The starting design is an antibody Fv set against a DUF1801 domain-containing protein from Ideonella, with both of its chains touching the target. Every structure and binding outcome here is a prediction from modeled complexes, not a measurement.

Target: MRAARSKALIRAWLDFLPPPQRPVAERVRQLVLEAVPALEESIRWGHLVLALDGGRPLLALATHKTGLHLRPLGRSEGADMGEPAERGLRLRHNEPLPEADILALVRTCAQDQASAVAPPPPRRP

Starting design: VH: EVQLLESGGGLVQPGGSLRLSCAASGFKNPGLDSMWVRQAPGKGLEWVSGIDFYIGITVYADSVKGRFTISRDNSKNTLYLQMNSLRAEDTAVYYCAYWNGAHHSKPGSDIWGQGTMVTVSS VL: DIQMTQSPSTLSASVGDRVTITCRASQSVLIFLAWYQQKPGKAPKLLIYKASNLASGVPSRFSGSGSGTEFTLTISSLQPDDFATYYCQQYFFRPTFGQGTKVEIK

Predicted starting complex, target first:
Amino acid sequence: MRAARSKALIRAWLDFLPPPQRPVAERVRQLVLEAVPALEESIRWGHLVLALDGGRPLLALATHKTGLHLRPLGRSEGADMGEPAERGLRLRHNEPLPEADILALVRTCAQDQASAVAPPPPRRP
Amino acid sequence: EVQLLESGGGLVQPGGSLRLSCAASGFKNPGLDSMWVRQAPGKGLEWVSGIDFYIGITVYADSVKGRFTISRDNSKNTLYLQMNSLRAEDTAVYYCAYWNGAHHSKPGSDIWGQGTMVTVSS
Amino acid sequence: DIQMTQSPSTLSASVGDRVTITCRASQSVLIFLAWYQQKPGKAPKLLIYKASNLASGVPSRFSGSGSGTEFTLTISSLQPDDFATYYCQQYFFRPTFGQGTKVEIK
Repeated sequence: MRAARSKALIRAWLDFLPPPQRPVAERVRQLVLEAVPALEESIRWGHLVLALDGGRPLLALATHKTGLHLRPLGRSEGADMGEPAERGLRLRHNEPLPEADILALVRTCAQDQASAVAPPPPRRP
Repeated sequence: EVQLLESGGGLVQPGGSLRLSCAASGFKNPGLDSMWVRQAPGKGLEWVSGIDFYIGITVYADSVKGRFTISRDNSKNTLYLQMNSLRAEDTAVYYCAYWNGAHHSKPGSDIWGQGTMVTVSS
Repeated sequence: DIQMTQSPSTLSASVGDRVTITCRASQSVLIFLAWYQQKPGKAPKLLIYKASNLASGVPSRFSGSGSGTEFTLTISSLQPDDFATYYCQQYFFRPTFGQGTKVEIK
């Protein structure tokens, strides 16, 4: 892991977020990384992507019109690409952060990944 | 040799719908990011939508979000753009493209179709 | 969205000239900046990715530099094949193109 380069990526992404969303994103990151310390962070087209080393991407965090959206990622690149299904948690700065639900989501995603065939990991910038 | 062929363009009234297709041939594995890029007559390039290969998310430009839907059928090796609620400002040549420049471990390369014209006019 | 601003919008040059095109991002995109070339009636072609890396098959007279918010495409000795429109594109966030720079024969 290249911590210094990862920090610069995350800082640039956080600076892009609307100011009220930055503390929410930082708290979500803190919770998720504390729950599953092996997660690696990357940025793809404005999404913070969380994946296990050697595993499939598990979660994405991104800005939406009304806040942040933390969502699980699918396992198939093919037929499920572009599905509009609403999954995950919408996280607004003017509402209590659902910390227990965030922890449950990340732990469920990590559990499901451990039971499935892992995809090749993405290459870092 | 990889080739991309767009189809589904044409003339449509405002508020109408079109579905663009981008058939890829010569691909063994579509392990590339997919995107649609448009260019209005006499204007510059505008990124419209894409699908990230590794994480599978879809992303849309603000100008089309809620109206356009990108999808990919890997069994048919085809990328789609469903365009609803079309407006005059959507008039453009639409290109499909595959791209690996985001994967910094490999030399950057791209594959483009020839484009298909969409005209939205009363 | 990140605004990408190119300068100049149009540039007149002769074969053999050194040509420089600049691209400014409204906020840092780190090194995630690409340059494309487009000729009339044709699809764009990738020239540079990661701000400074030549794409496959691109002549060495093309080079890119910069990081953060300011980027430069340089053609060291302009050739007849290089008269085209050039676009920068950031891809750190939701991808966006600059408005283009047309390089015309003087």

Numbering runs sequentially along each chain. Heavy-chain D33 and D52 form salt bridges with target R44, while neighboring target W45 lies against both aspartates, heavy-chain W47 and V59, and light-chain P95. Light-chain CDR-L1 and CDR-L3 cover a target helix bearing L9, A12, W13 and F16. Each mutant is compared with the parent, the best design so far.

## Mutant 1: CDR-H3

Heavy-chain A102V is predicted to be harmless. Neither side chain touches the target consistently, so the extra bulk seems to add nothing. Heavy-chain F53 loses target E77 and light-chain F32 loses target P125, at no apparent cost. The parent stays.

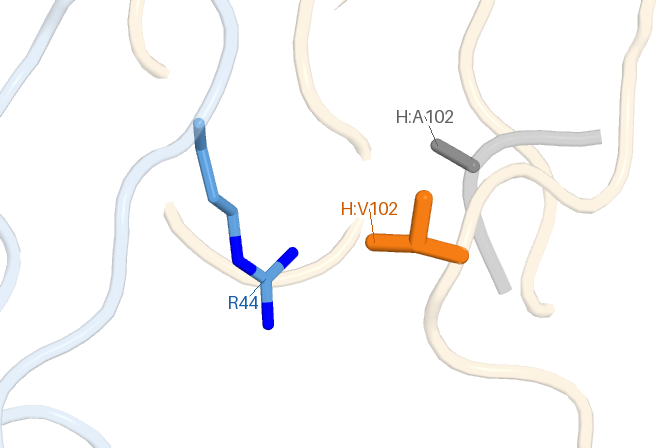
Heavy-chain A102V is shown with target R44, with the old side chain gray, the new one orange and target residues blue. In every panel, a dashed line is a polar contact in that particular model; a bond that most other predictions lack is treated as absent in the text.

## Mutant 2: CDR-H2 and CDR-H3

Heavy-chain G50R + S105K is predicted to diminish binding sharply. In the parent, G50 grazes target W45 and S105 grazes target R123. The mutant has no reliable pose, but arginine could crowd W45, and lysine could repel R123. Either might be responsible, and neither is kept.

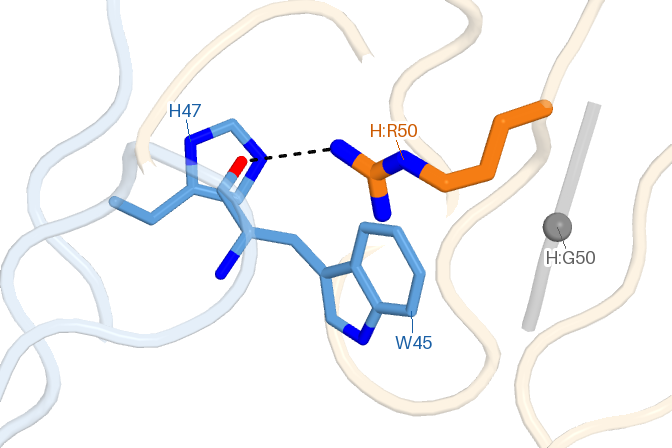
Heavy-chain G50R is shown with target W45 and H47.

## Mutant 3: CDR-L3

With light-chain P95V, predicted binding is reduced. The proline rests against target W45, and the valine mutant cannot be placed with confidence. Proline restricts the backbone, so it may help shape the loop beside the tryptophan. P95 stays.

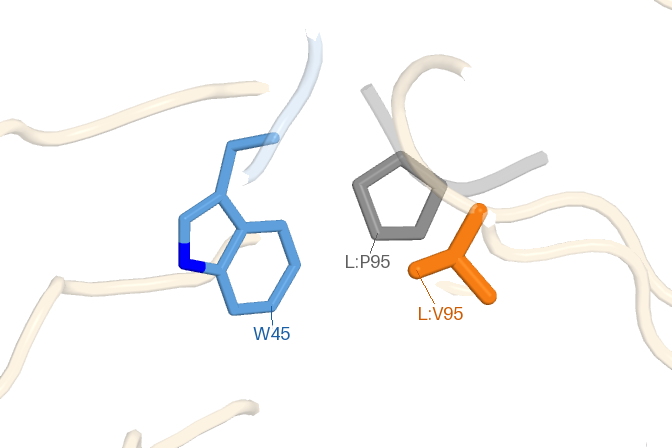
Light-chain P95V is shown with target W45.

## Mutant 4: CDR-H3 and CDR-L1

Heavy-chain H104M + light-chain F32L is computed to be unfavorable. H104 only brushes target R124, whereas F32 lies against target L9 and P125. Leucine might cover that patch less well, but the pose is uncertain and the two effects cannot be separated. Both mutations are dropped.

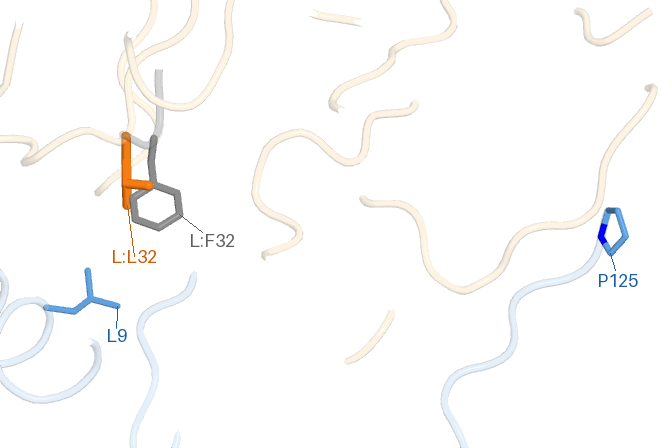
Light-chain F32L is shown with target L9 and P125.

## Mutant 5: CDR-L3

Light-chain F92L is predicted to boost binding. The phenylalanine touches target L9, A12, W13 and I43, with a backbone hydrogen bond to target G46. Leucine keeps I43 and that bond, and adds a backbone hydrogen bond to target W45.

Nearby, light-chain L30 gains target A8 and light-chain F93 gains A12, although light-chain F32 loses L9 and P125. The smaller side chain probably lets the loop settle closer to the target backbone. This mutant becomes the parent.

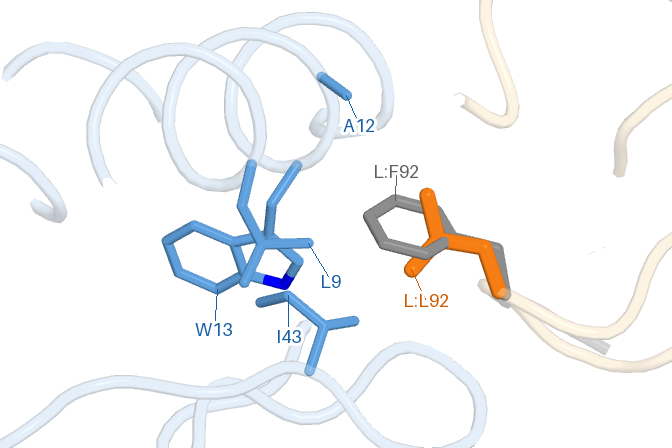
Light-chain F92L is shown with target L9, A12, W13 and I43.

## Mutant 6: CDR-H2 and CDR-L3

Heavy-chain D52T + light-chain F93Y is far inferior by the score. Threonine cannot reproduce the salt bridge from D52 to target R44. Tyrosine adds a hydroxyl to a ring that sits against target A12, W13, F16 and G46. With no dependable pose, either remains a possible cause, and the parent stands.

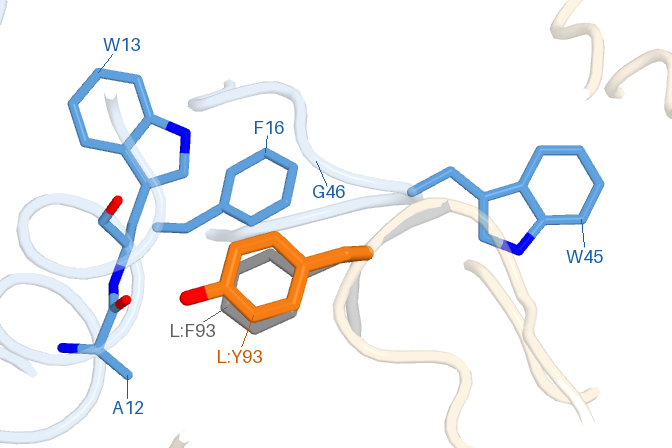
Light-chain F93Y, laid onto the parent's pose, is shown with target A12, W13, F16, W45 and G46.

## Mutant 7: CDR-H2 and CDR-L3

Heavy-chain D52T + light-chain F93L is predicted to be very harmful. Again no trustworthy pose emerges. The charge lost beside target R44 is the common suspect in this mutant and the previous one, though both also replace F93. Neither mutation is retained.

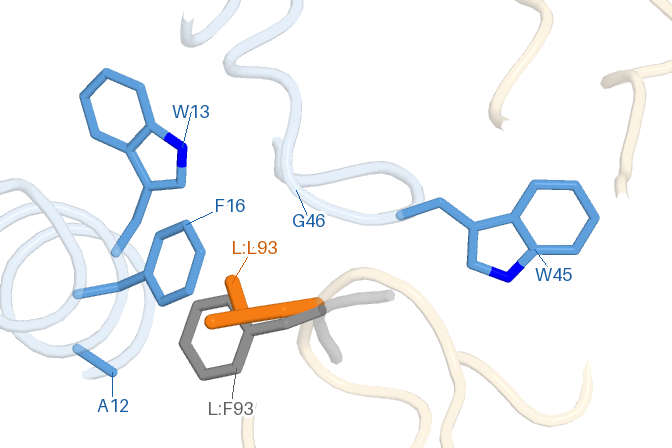
Light-chain F93L is shown with target A12, W13, F16, W45 and G46.

## Mutant 8: CDR-H3 and CDR-L1

For heavy-chain H103Y + light-chain L30V, predicted binding is improved. H103 has no stable contact, while the longer tyrosine reaches target R44. Of the leucine's partners, target A8, L9 and A12, valine keeps only L9.

The pose shifts: light-chain Q27 now hydrogen-bonds to the A12 backbone, and light-chain F32 returns to L9. The gain may reflect this reseating, which cannot be assigned to one mutation. Both carry forward.

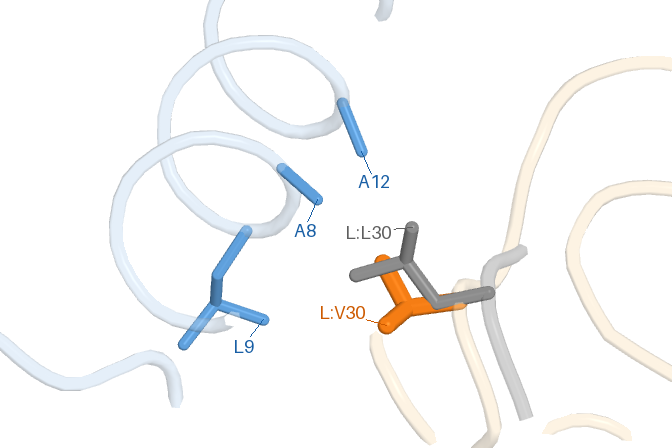
Light-chain L30V is shown with target A8, L9 and A12.

## Mutant 9: CDR-H2 and CDR-H3

Heavy-chain T58I + G101N leaves predicted binding essentially unchanged. Neither original residue engages the target steadily. The isoleucine just skims target G82 and the asparagine finds no partner, so both seem peripheral. The parent is kept.

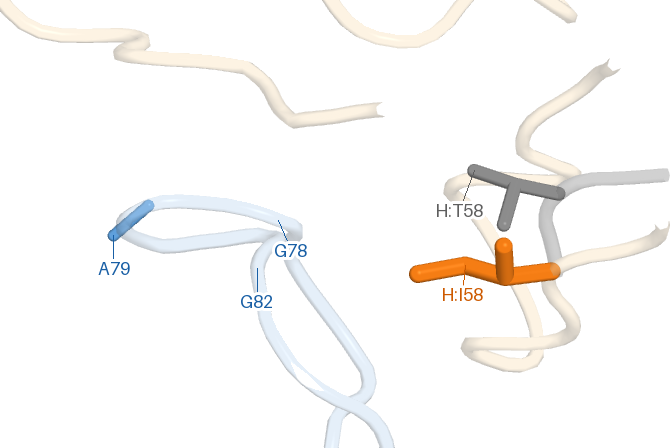
Heavy-chain T58I is shown with target G78, A79 and G82.

## Mutant 10: CDR-H1

Heavy-chain N29Y is computed to be neutral. Like the asparagine, the tyrosine makes no lasting target contact, so its ring apparently has nothing to bury. It is not carried forward.

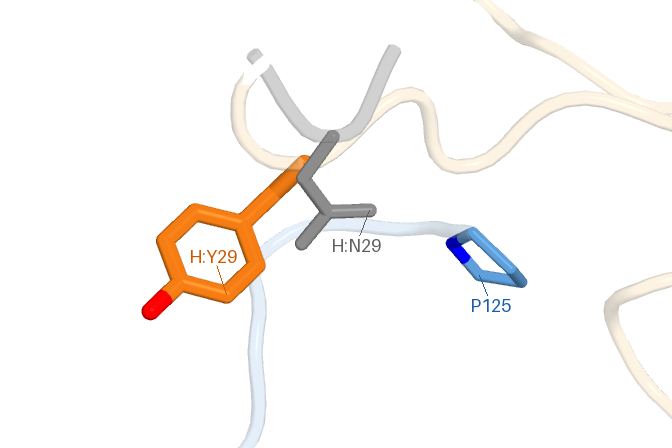
Heavy-chain N29Y is shown with target P125.

## Mutant 11: CDR-H3 and CDR-L1

Heavy-chain G101N + light-chain I31D is predicted to be helpful. I31 hardly reaches target R5, but aspartate forms a salt bridge with it. N101 again has no steady contact and was part of a neutral pair earlier, so the aspartate is the likelier contributor.

Light-chain V30 also gains target A8. The pair comes out ahead even though heavy-chain Y103 leaves target R44 and positively charged light-chain K50 ends up near R5. Both mutations join the parent.

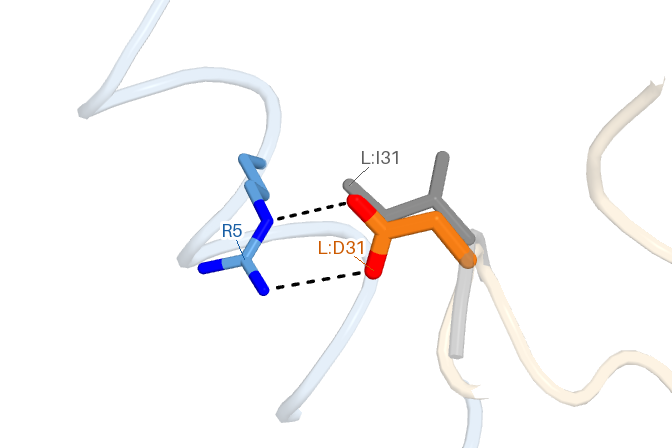
Light-chain I31D is shown with target R5.

## Mutant 12: CDR-H2 and CDR-L3

Heavy-chain D52F + light-chain P95V is computed to be strongly unfavorable. Phenylalanine touches target R44 and W45 but gives up the salt bridge, and heavy-chain I55 also loses R44. Valine still contacts W45, as the proline does.

P95V is already unfavorable alone in an earlier parent, so it may share the blame. Even so, the result suggests that packing against R44 does not replace charge pairing. The parent stays.

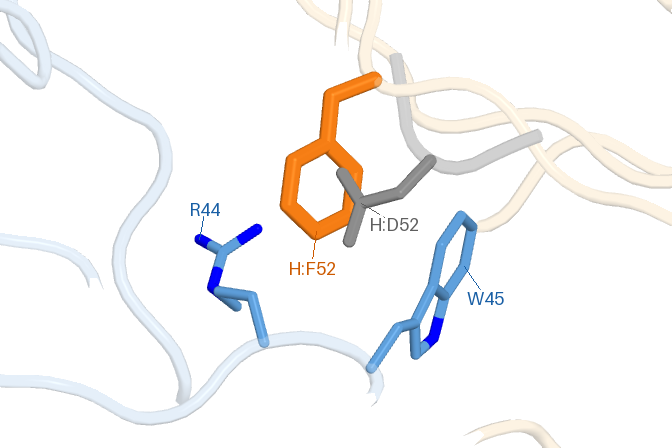
Heavy-chain D52F is shown with target R44 and W45.

## Mutant 13: CDR-L3

Light-chain L92Y + R94E is predicted to diminish binding greatly. Tyrosine adds packing with target A12 and W13 and hydrogen bonds to the target backbone at L9 and W13. However, leucine's backbone bond to target W45 disappears, light-chain F93 loses A12 and W13, and light-chain V30 loses target A8.

A large ring here may displace its neighbors, consistent with the earlier preference for leucine. Position 94 only grazes W45 either way, but its charge reversal could also matter. Both are discarded.

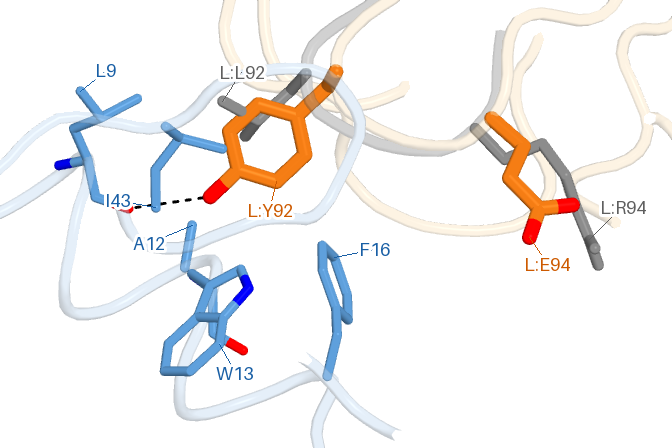
Light-chain L92Y + R94E is shown with target L9, A12, W13, F16 and I43.

## Mutant 14: CDR-H2 and CDR-L1

Heavy-chain Y54E + light-chain F32D is about level with the parent by the score. E54 trades packing with target P57 and R123 for salt bridges to target R44 and R124. D32 trades target L9 for a salt bridge to target R5. Meanwhile, heavy-chain D33 loses its bridge to R44, so gains and losses plausibly cancel. The parent is retained.

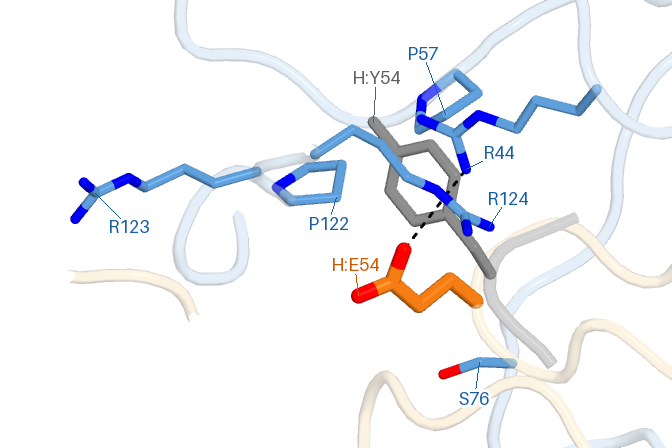
Heavy-chain Y54E is shown with target R44, P57, S76, P122, R123 and R124.

## What the target wants

The best design is mutant 11, carrying heavy-chain G101N + H103Y and light-chain L30V + I31D + F92L. It has a confidently modeled interface and is predicted to bind far better than the start.

Final design: VH: EVQLLESGGGLVQPGGSLRLSCAASGFKNPGLDSMWVRQAPGKGLEWVSGIDFYIGITVYADSVKGRFTISRDNSKNTLYLQMNSLRAEDTAVYYCAYWNNAYHSKPGSDIWGQGTMVTVSS VL: DIQMTQSPSTLSASVGDRVTITCRASQSVVDFLAWYQQKPGKAPKLLIYKASNLASGVPSRFSGSGSGTEFTLTISSLQPDDFATYYCQQYLFRPTFGQGTKVEIK

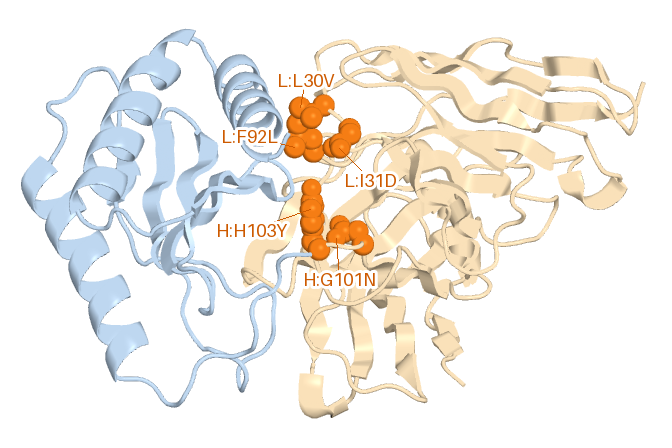
The final complex is shown with the target pale blue, the binder pale orange and the side chains that differ from the start as orange spheres.

The predictions favor acidic partners for the target's arginines: heavy-chain D33 and D52 at R44, and light-chain D31 at R5, which heavy-chain Y103 also hydrogen-bonds in the final model. Around target W45, they favor keeping light-chain P95 and possibly the small heavy-chain G50.

The target helix is best served in these models by nonpolar light-chain residues: V30 at A8 and L9, F93 at A12, W13 and F16, and a modestly sized L92 at L9 and I43, whose backbone pairs with W45 and G46.

The predictions argue against a large ring at light-chain 92 and against removing the charge at heavy-chain 52, though the latter is only tested alongside other mutations. Extra bulk away from the contacts, or further acids at the expense of packing, brings no predicted gain.